Student: The target is the transcriptional repressor DicA from Cyanophyceae, possibly a single domain of it: MAQADVTKFGTPVRPTNLIGPQVRYLRERLGLTQDELAGRLSRYGLELDYVKIGQIENGKRRVIDWELVGFARALGVSVDWLLYGDEGRL

The starting binder is a nanobody, numbered sequentially rather than by an antibody scheme: QLQLVESGGGLVQAGGSLRLSCTASGSSNWEGWFRQGPGKEREFVAVINTADGSTYYVDSVKGRFTISRDNAKNTLYLQMNSLKSEDTAVYYCAAFEPSSEPKTYWGKGTRVTVSS

Predicted structure:
């Protein structure tokens, strides 16, 4: 997850996406390349190539709600874990 | 706590075959094999998604190694064919518990030695 920035008046800036750090962490632990994850995601209806996955992992691209669900299913984790990692466990 | 027990390691001639087994006390969504050669860091070998059966391999073993799972027995297999001396390592079974705590569980390892 990208660190939240703060404006000069102390207002938090929202990160580009919440899931990037967790996607990278899990993908690397599973030994999958970004291209292999891309192929897997296509089975869940997501047309994200390895460039876009890299952008998501590095906090450079938004993730919309149906993409979030697709990542969760493809990686075999809960949406909560993708959004928050260990600290978001409810 | 998930328990993993490997077996099937041993001494084999280059070009030979060996089948590793890993019996798990439960199931997880991702299971795999890693290996650690002498003086090296543990490295990825193969992984299987237990729900849909898809498999992924490190390039150096593609076409030679096959990961598979018997879900009824909670047993993970690694069929290793056309073995090379560079495959010599301690092989570890791993299971990734995905939903609430992204923790990797490891077996104790089984030694594979490939003689040239």
């Amino acid at each position: 997850m990208a660190q939240a920035d703060v404006t000069k008046f102390g207002t938090p800036v929202r990160p580009t996406n919440l899931i990037g750090p967790q996607v990278r962490y899990l993908r690397e632990r599973l030994g999958l390349t970004q291209d292999e994850l891309a192929g897997r995601l296509s089975r869940y209806g997501l047309e994200l190539d390895y460039v876009k996955i890299g952008q998501i992992e590095n906090g450079k691209r938004r993730v919309i709600d149906w993409e979030l669900v697709g990542f969760a299913r493809a990686l075999g984790v809960s949406v909560d874990w993708l959004l928050y990692g260990d600290e978001g466990r409810l | 706590q998930l328990q993993l027990v490997e077996s099937g390691g041993g001494l084999v001639q280059a070009g030979g075959s060996l089948r590793l087994s890993c019996t798990a006390s439960g199931s997880s969504n991702w299971e795999g094999w890693f290996r650690q050669g002498p003086g090296k860091e543990r490295e990825f070998v193969a992984v299987i998604n237990t729900a849909d059966g898809s498999t992924y391999y490190v390039d150096s073993v593609k076409g030679r190694f096959t990961i598979s799972r018997d879900n009824a027995k909670n047993t993970l297999y690694l069929q290793m064919n056309s073995l090379k001396s560079e495959d010599t390592a301690v092989y570890y079974c791993a299971a990734f518990e995905p939903s609430s705590e992204p923790k990797t569980y490891w077996g104790k390892g089984t030694r594979v030695t490939v003689s040239s």

Where do they meet?

Tutor: At a mostly helical site. The target offers hydrophobic Leu26, Leu30, Leu32 and Trp81, positively charged Arg29, Arg40 and Arg43, and a loop through Gly76, Val77 and Ser78. All structures and outcomes here are computed, so each verdict rests on a predicted interface rather than an experiment.

Student: I'll call the running best design the parent. What does Pro102Tyr do to it?

Tutor: That mutant is strongly disfavored by the calculation. The binder's Pro102 rests against target Trp81, and with tyrosine no reliable complex emerges. Proline's compact ring, or its restraint on the backbone, may be needed here.

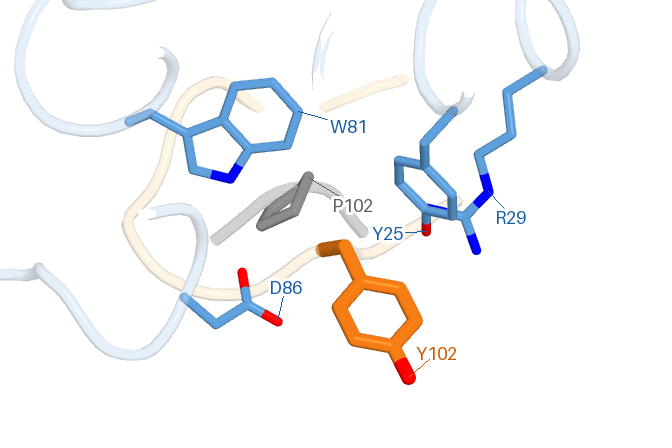
Pro102Tyr laid onto the parent's pose, with the old side chain gray, the new one orange and target residues, including Trp81, blue. Dashes in these pictures mark polar contacts in a single prediction; the discussion ignores those that don't recur across predictions.

Student: What about Trp30Arg together with Ser54Asp?

Tutor: The pair badly underperforms in silico. In the parent, Trp30 lies against target Leu30, Leu32 and Arg40 and hydrogen-bonds to the Leu75 backbone, while binder Ser54 hydrogen-bonds to target Arg40. The mutant cannot be placed with confidence, and this comparison cannot separate the two mutations.

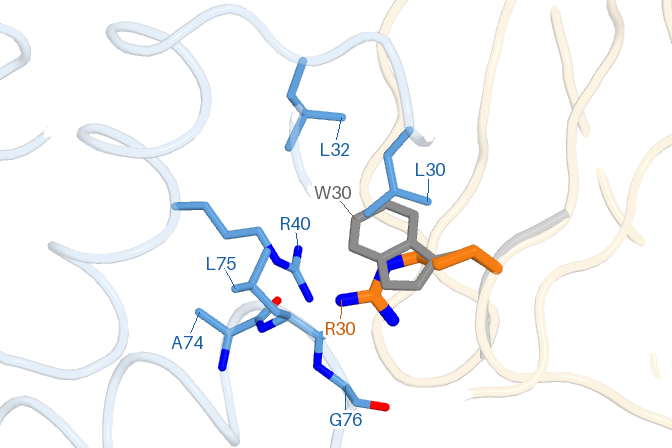
Trp30Arg laid onto the parent's pose, near target Leu30, Leu32, Arg40 and Leu75.

Student: And Asp52Lys with Pro98Leu?

Tutor: A far poorer predicted binder, with no dependable pose. The parent's Asp52 forms salt bridges with target Arg40 and Arg43, and its Pro98 touches target Val77. Lysine could be repelled by those arginines, but either mutation might be responsible.

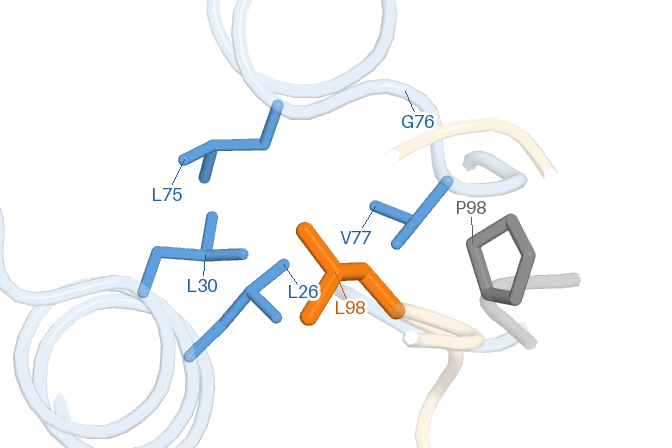
Pro98Leu laid onto the parent's pose, near target Leu26, Gly76 and Val77.

Student: How does Asn49Ala fare?

Tutor: It is about level by the score, so the parent stays. Asn49 leans on target Arg40, whereas alanine only grazes it, suggesting that this contact contributes little.

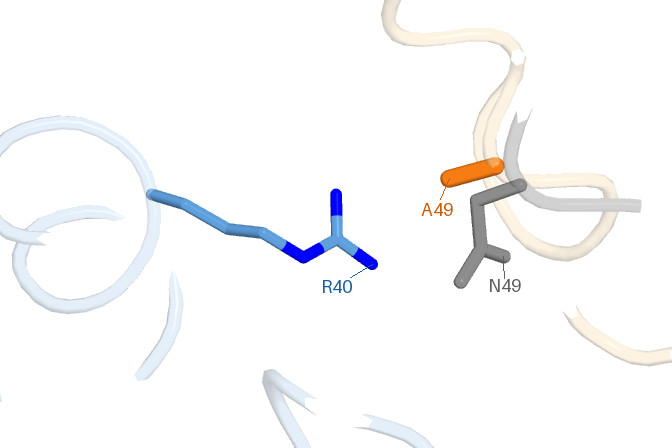
Asn49Ala beside target Arg40.

Student: What happens with Phe96Leu?

Tutor: The modelled interface deteriorates sharply. Phe96 sits against target Leu26 and Arg29, and the mutant has no trustworthy placement. Leucine is also hydrophobic, so the broad, flat aromatic ring probably matters.

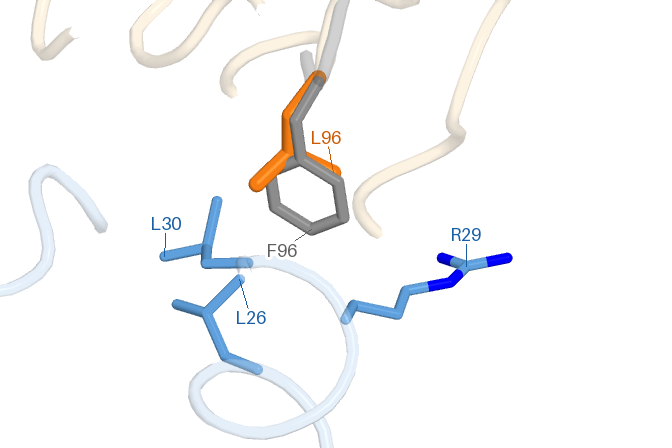
Phe96Leu laid onto the parent's pose, near target Leu26, Arg29 and Leu30.

Student: And Trp30Tyr?

Tutor: Far inferior by the score, with no convincing complex. Tyrosine remains aromatic, but it probably cannot both cover target Leu30 and Leu32 and donate a hydrogen bond to the target's Leu75 backbone, as tryptophan's larger indole ring can.

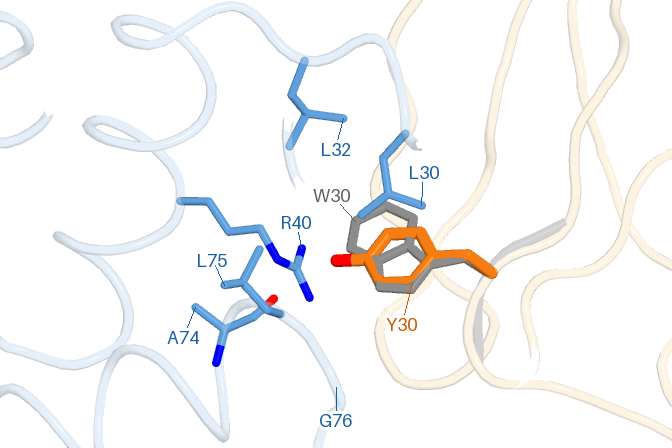
Trp30Tyr laid onto the parent's pose, near target Leu30, Leu32, Arg40 and Leu75.

Student: What does Ser54Asp do alone?

Tutor: It outperforms the parent in silico and is carried forward. A hydrogen bond to target Arg40 becomes salt bridges with both Arg40 and Arg43. That charge pairing seems to outweigh a new like-charge contact between binder Glu101 and target Asp86. It also points to Trp30Arg as the trouble in the earlier pair.

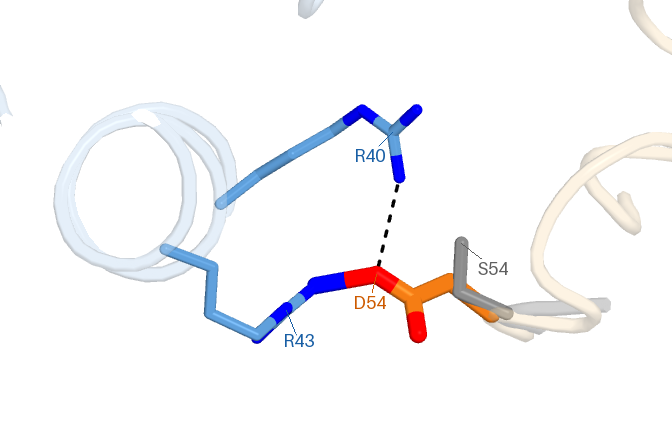
Ser54Asp beside target Arg40 and Arg43.

Student: On that new parent, what about Val47Trp?

Tutor: The calculation heavily disfavors it. Val47 only brushes target Leu30 and Leu32, yet tryptophan leaves the pose uncertain. A light contact need not mean spare room, and the large ring may crowd the interface.

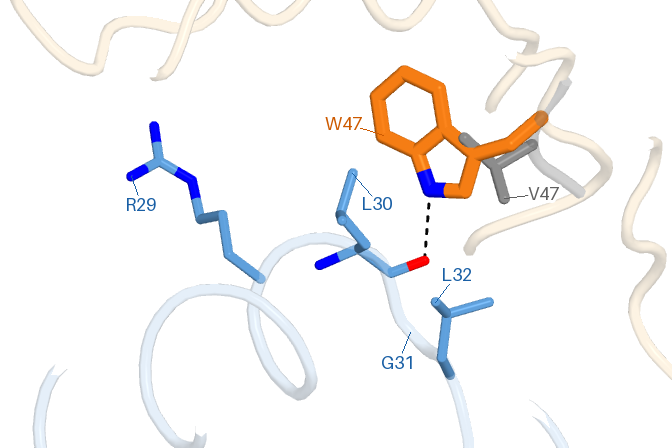
Val47Trp near target Arg29, Leu30, Gly31 and Leu32.

Student: And Asp54Trp?

Tutor: It is a much poorer predicted binder, lacking a reliable pose. Tryptophan cannot form aspartate's salt bridges with target Arg40 and Arg43. Since uncharged serine is tolerated here, bulk is probably part of the problem too.

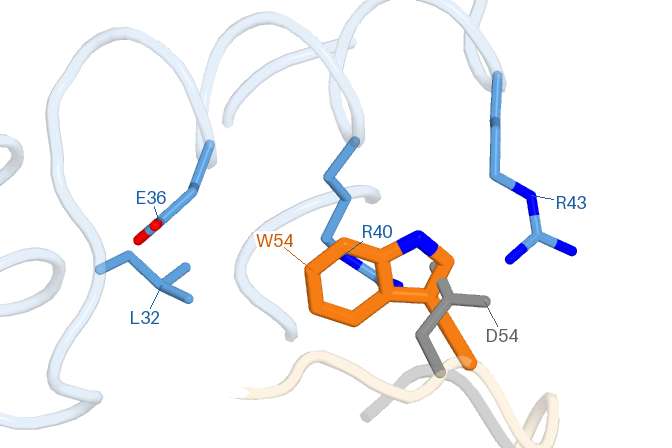
Asp54Trp near target Glu36, Arg40 and Arg43.

Student: How about Phe96Arg?

Tutor: That mutant underperforms severely in silico. In this parent, Phe96 contacts target Leu26, Arg29 and Leu30, and with arginine no clear arrangement is found. A positive charge beside two leucines and another arginine is likely a poor match.

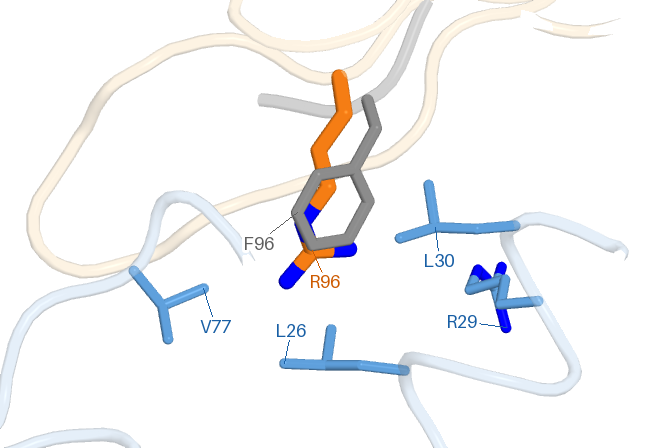
Phe96Arg laid onto the parent's pose, near target Leu26, Arg29 and Leu30.

Student: What does Asp52Glu do?

Tutor: It is inferior by the score. Both acids form a salt bridge with target Arg40 and a hydrogen bond with target Tyr44, so those contacts don't explain it. Elsewhere, binder Tyr56 gains contact with target Arg40 while binder Asn49 loses it, and binder Glu101 stops pressing on target Asp86. The longer side chain may nudge its neighbors.

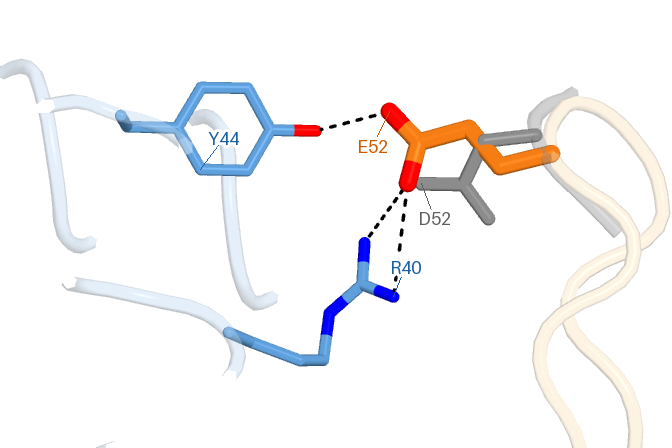
Asp52Glu beside target Arg40 and Tyr44.

Student: And Asn49Leu?

Tutor: The modelled interface deteriorates greatly. Asn49 touches target Arg40, and with leucine the binder has no assured position. Given that alanine is tolerated, leucine's hydrophobic bulk is a likelier cause than loss of the amide.

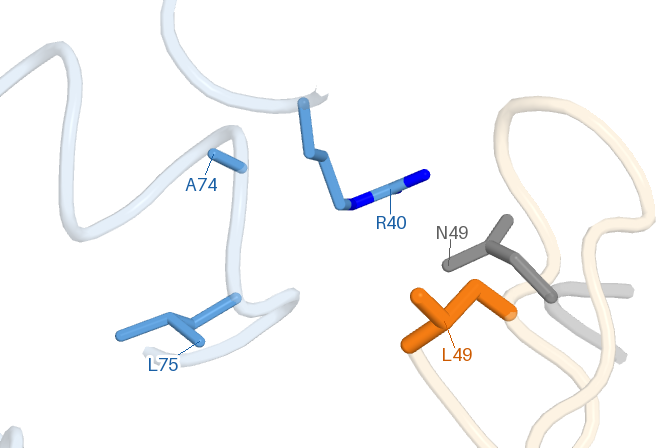
Asn49Leu near target Arg40, Ala74 and Leu75.

Student: What about Pro98Leu by itself?

Tutor: It is favored by the calculation and joins Asp54 in the parent. Proline only skims target Gly76 and Val77, whereas leucine settles against target Leu26 and Val77, plausibly filling a hydrophobic gap. Binder Trp30 also regains contact with target Leu32, and binder Glu101 leaves its like-charged neighbor, target Asp86. Asp52Lys now looks like the culprit in the earlier pair, although the parent differs.

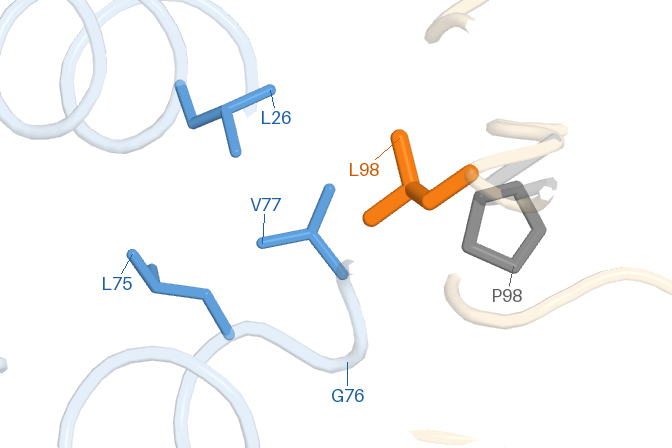
Pro98Leu near target Leu26, Gly76 and Val77.

Student: How does Tyr56Arg fare?

Tutor: It is markedly inferior by the score. Tyr56 lies against target Leu32 and Glu36, and the mutant yields no credible pose. Arginine could in principle pair with that glutamate, but losing the ring and adding positive charge near target Arg40 and Arg43 may cost more.

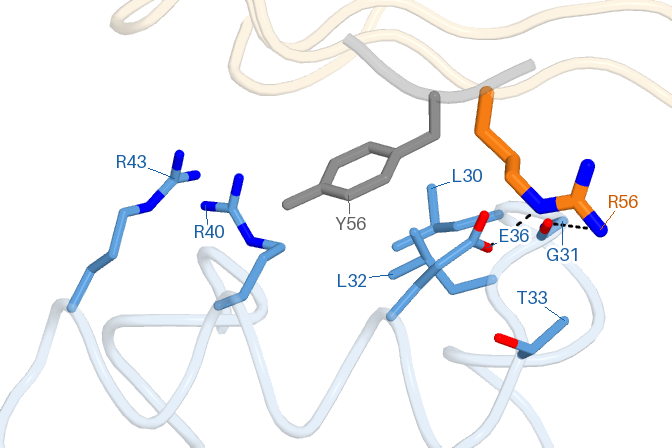
Tyr56Arg near target Leu32, Glu36, Arg40 and Arg43.

Student: And Leu98Val?

Tutor: A poorer predicted binder, so leucine stays. Valine touches target Gly76 and Val77 but gives up the contact with target Leu26. Like proline, it seems too short to span the patch.

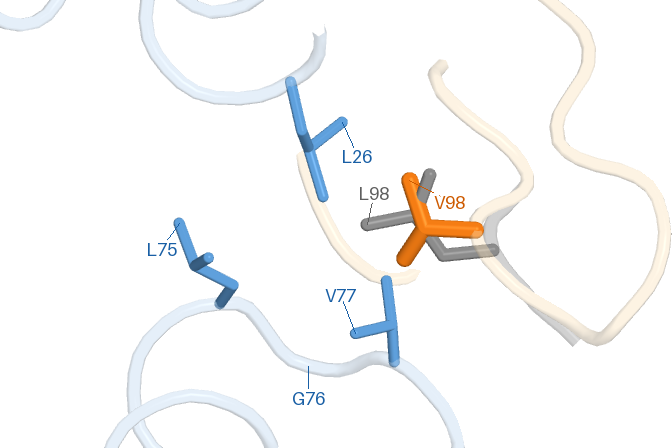
Leu98Val near target Leu26, Gly76 and Val77.

Student: What about Ser99Gly with Thr104Glu?

Tutor: The modelled interface improves, and both are kept. Ser99 has no consistent target contact, whereas the Gly99 backbone hydrogen-bonds to the backbones of target Gly76 and Ser78, perhaps because glycine allows more conformations. At binder position 104, a hydrogen bond to target Arg29 becomes a salt bridge. Neither mutation is tested alone, so the credit cannot be divided.

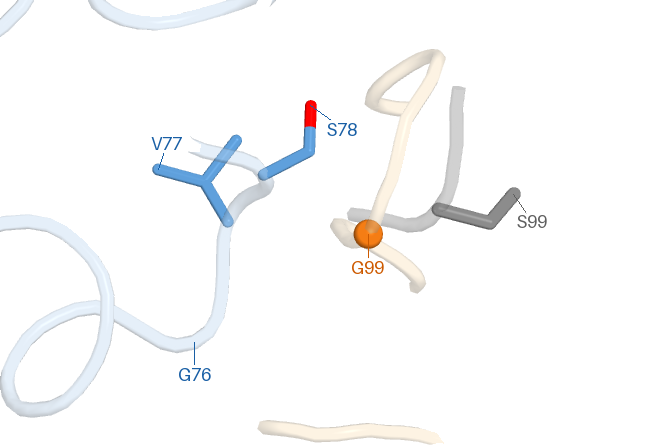
Ser99Gly beside target Gly76, Val77 and Ser78.

Student: Which design comes out best overall?

Tutor: The one carrying Ser54Asp, Pro98Leu, Ser99Gly and Thr104Glu. It is a far better predicted binder than the start, with a confidently modelled interface. Its sequence is: QLQLVESGGGLVQAGGSLRLSCTASGSSNWEGWFRQGPGKEREFVAVINTADGDTYYVDSVKGRFTISRDNAKNTLYLQMNSLKSEDTAVYYCAAFELGSEPKEYWGKGTRVTVSS

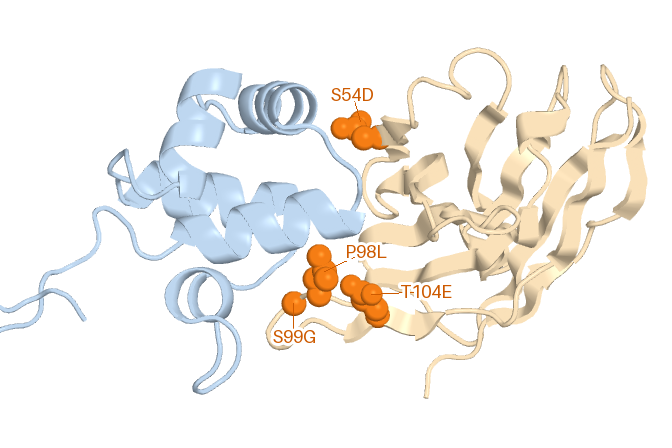
The whole final complex, target pale blue and binder pale orange, with side chains that differ from the start as orange spheres.

Student: So what does this target want from a binder?

Tutor: The predictions favor aromatic rings over the target's leucines: binder Trp30, with its hydrogen bond to the target backbone, along with Phe96 and Tyr56. Binder Phe44 also contacts target Leu30, though it is never varied. At binder position 98 they favor leucine, long enough to reach both target Leu26 and Val77, and at 102, proline against target Trp81.

They also favor acids facing the target's arginines, with aspartate at binder positions 52 and 54 for Arg40 and Arg43. Binder Glu104, facing target Arg29, is favored as a pair with binder Gly99, which lies along the target's loop.

The calculations argue against replacing the tested aromatics with smaller side chains, bringing positive charge near the target's arginines, lengthening binder Asp52, or adding bulk at binder positions 47, 49, 54 and 102.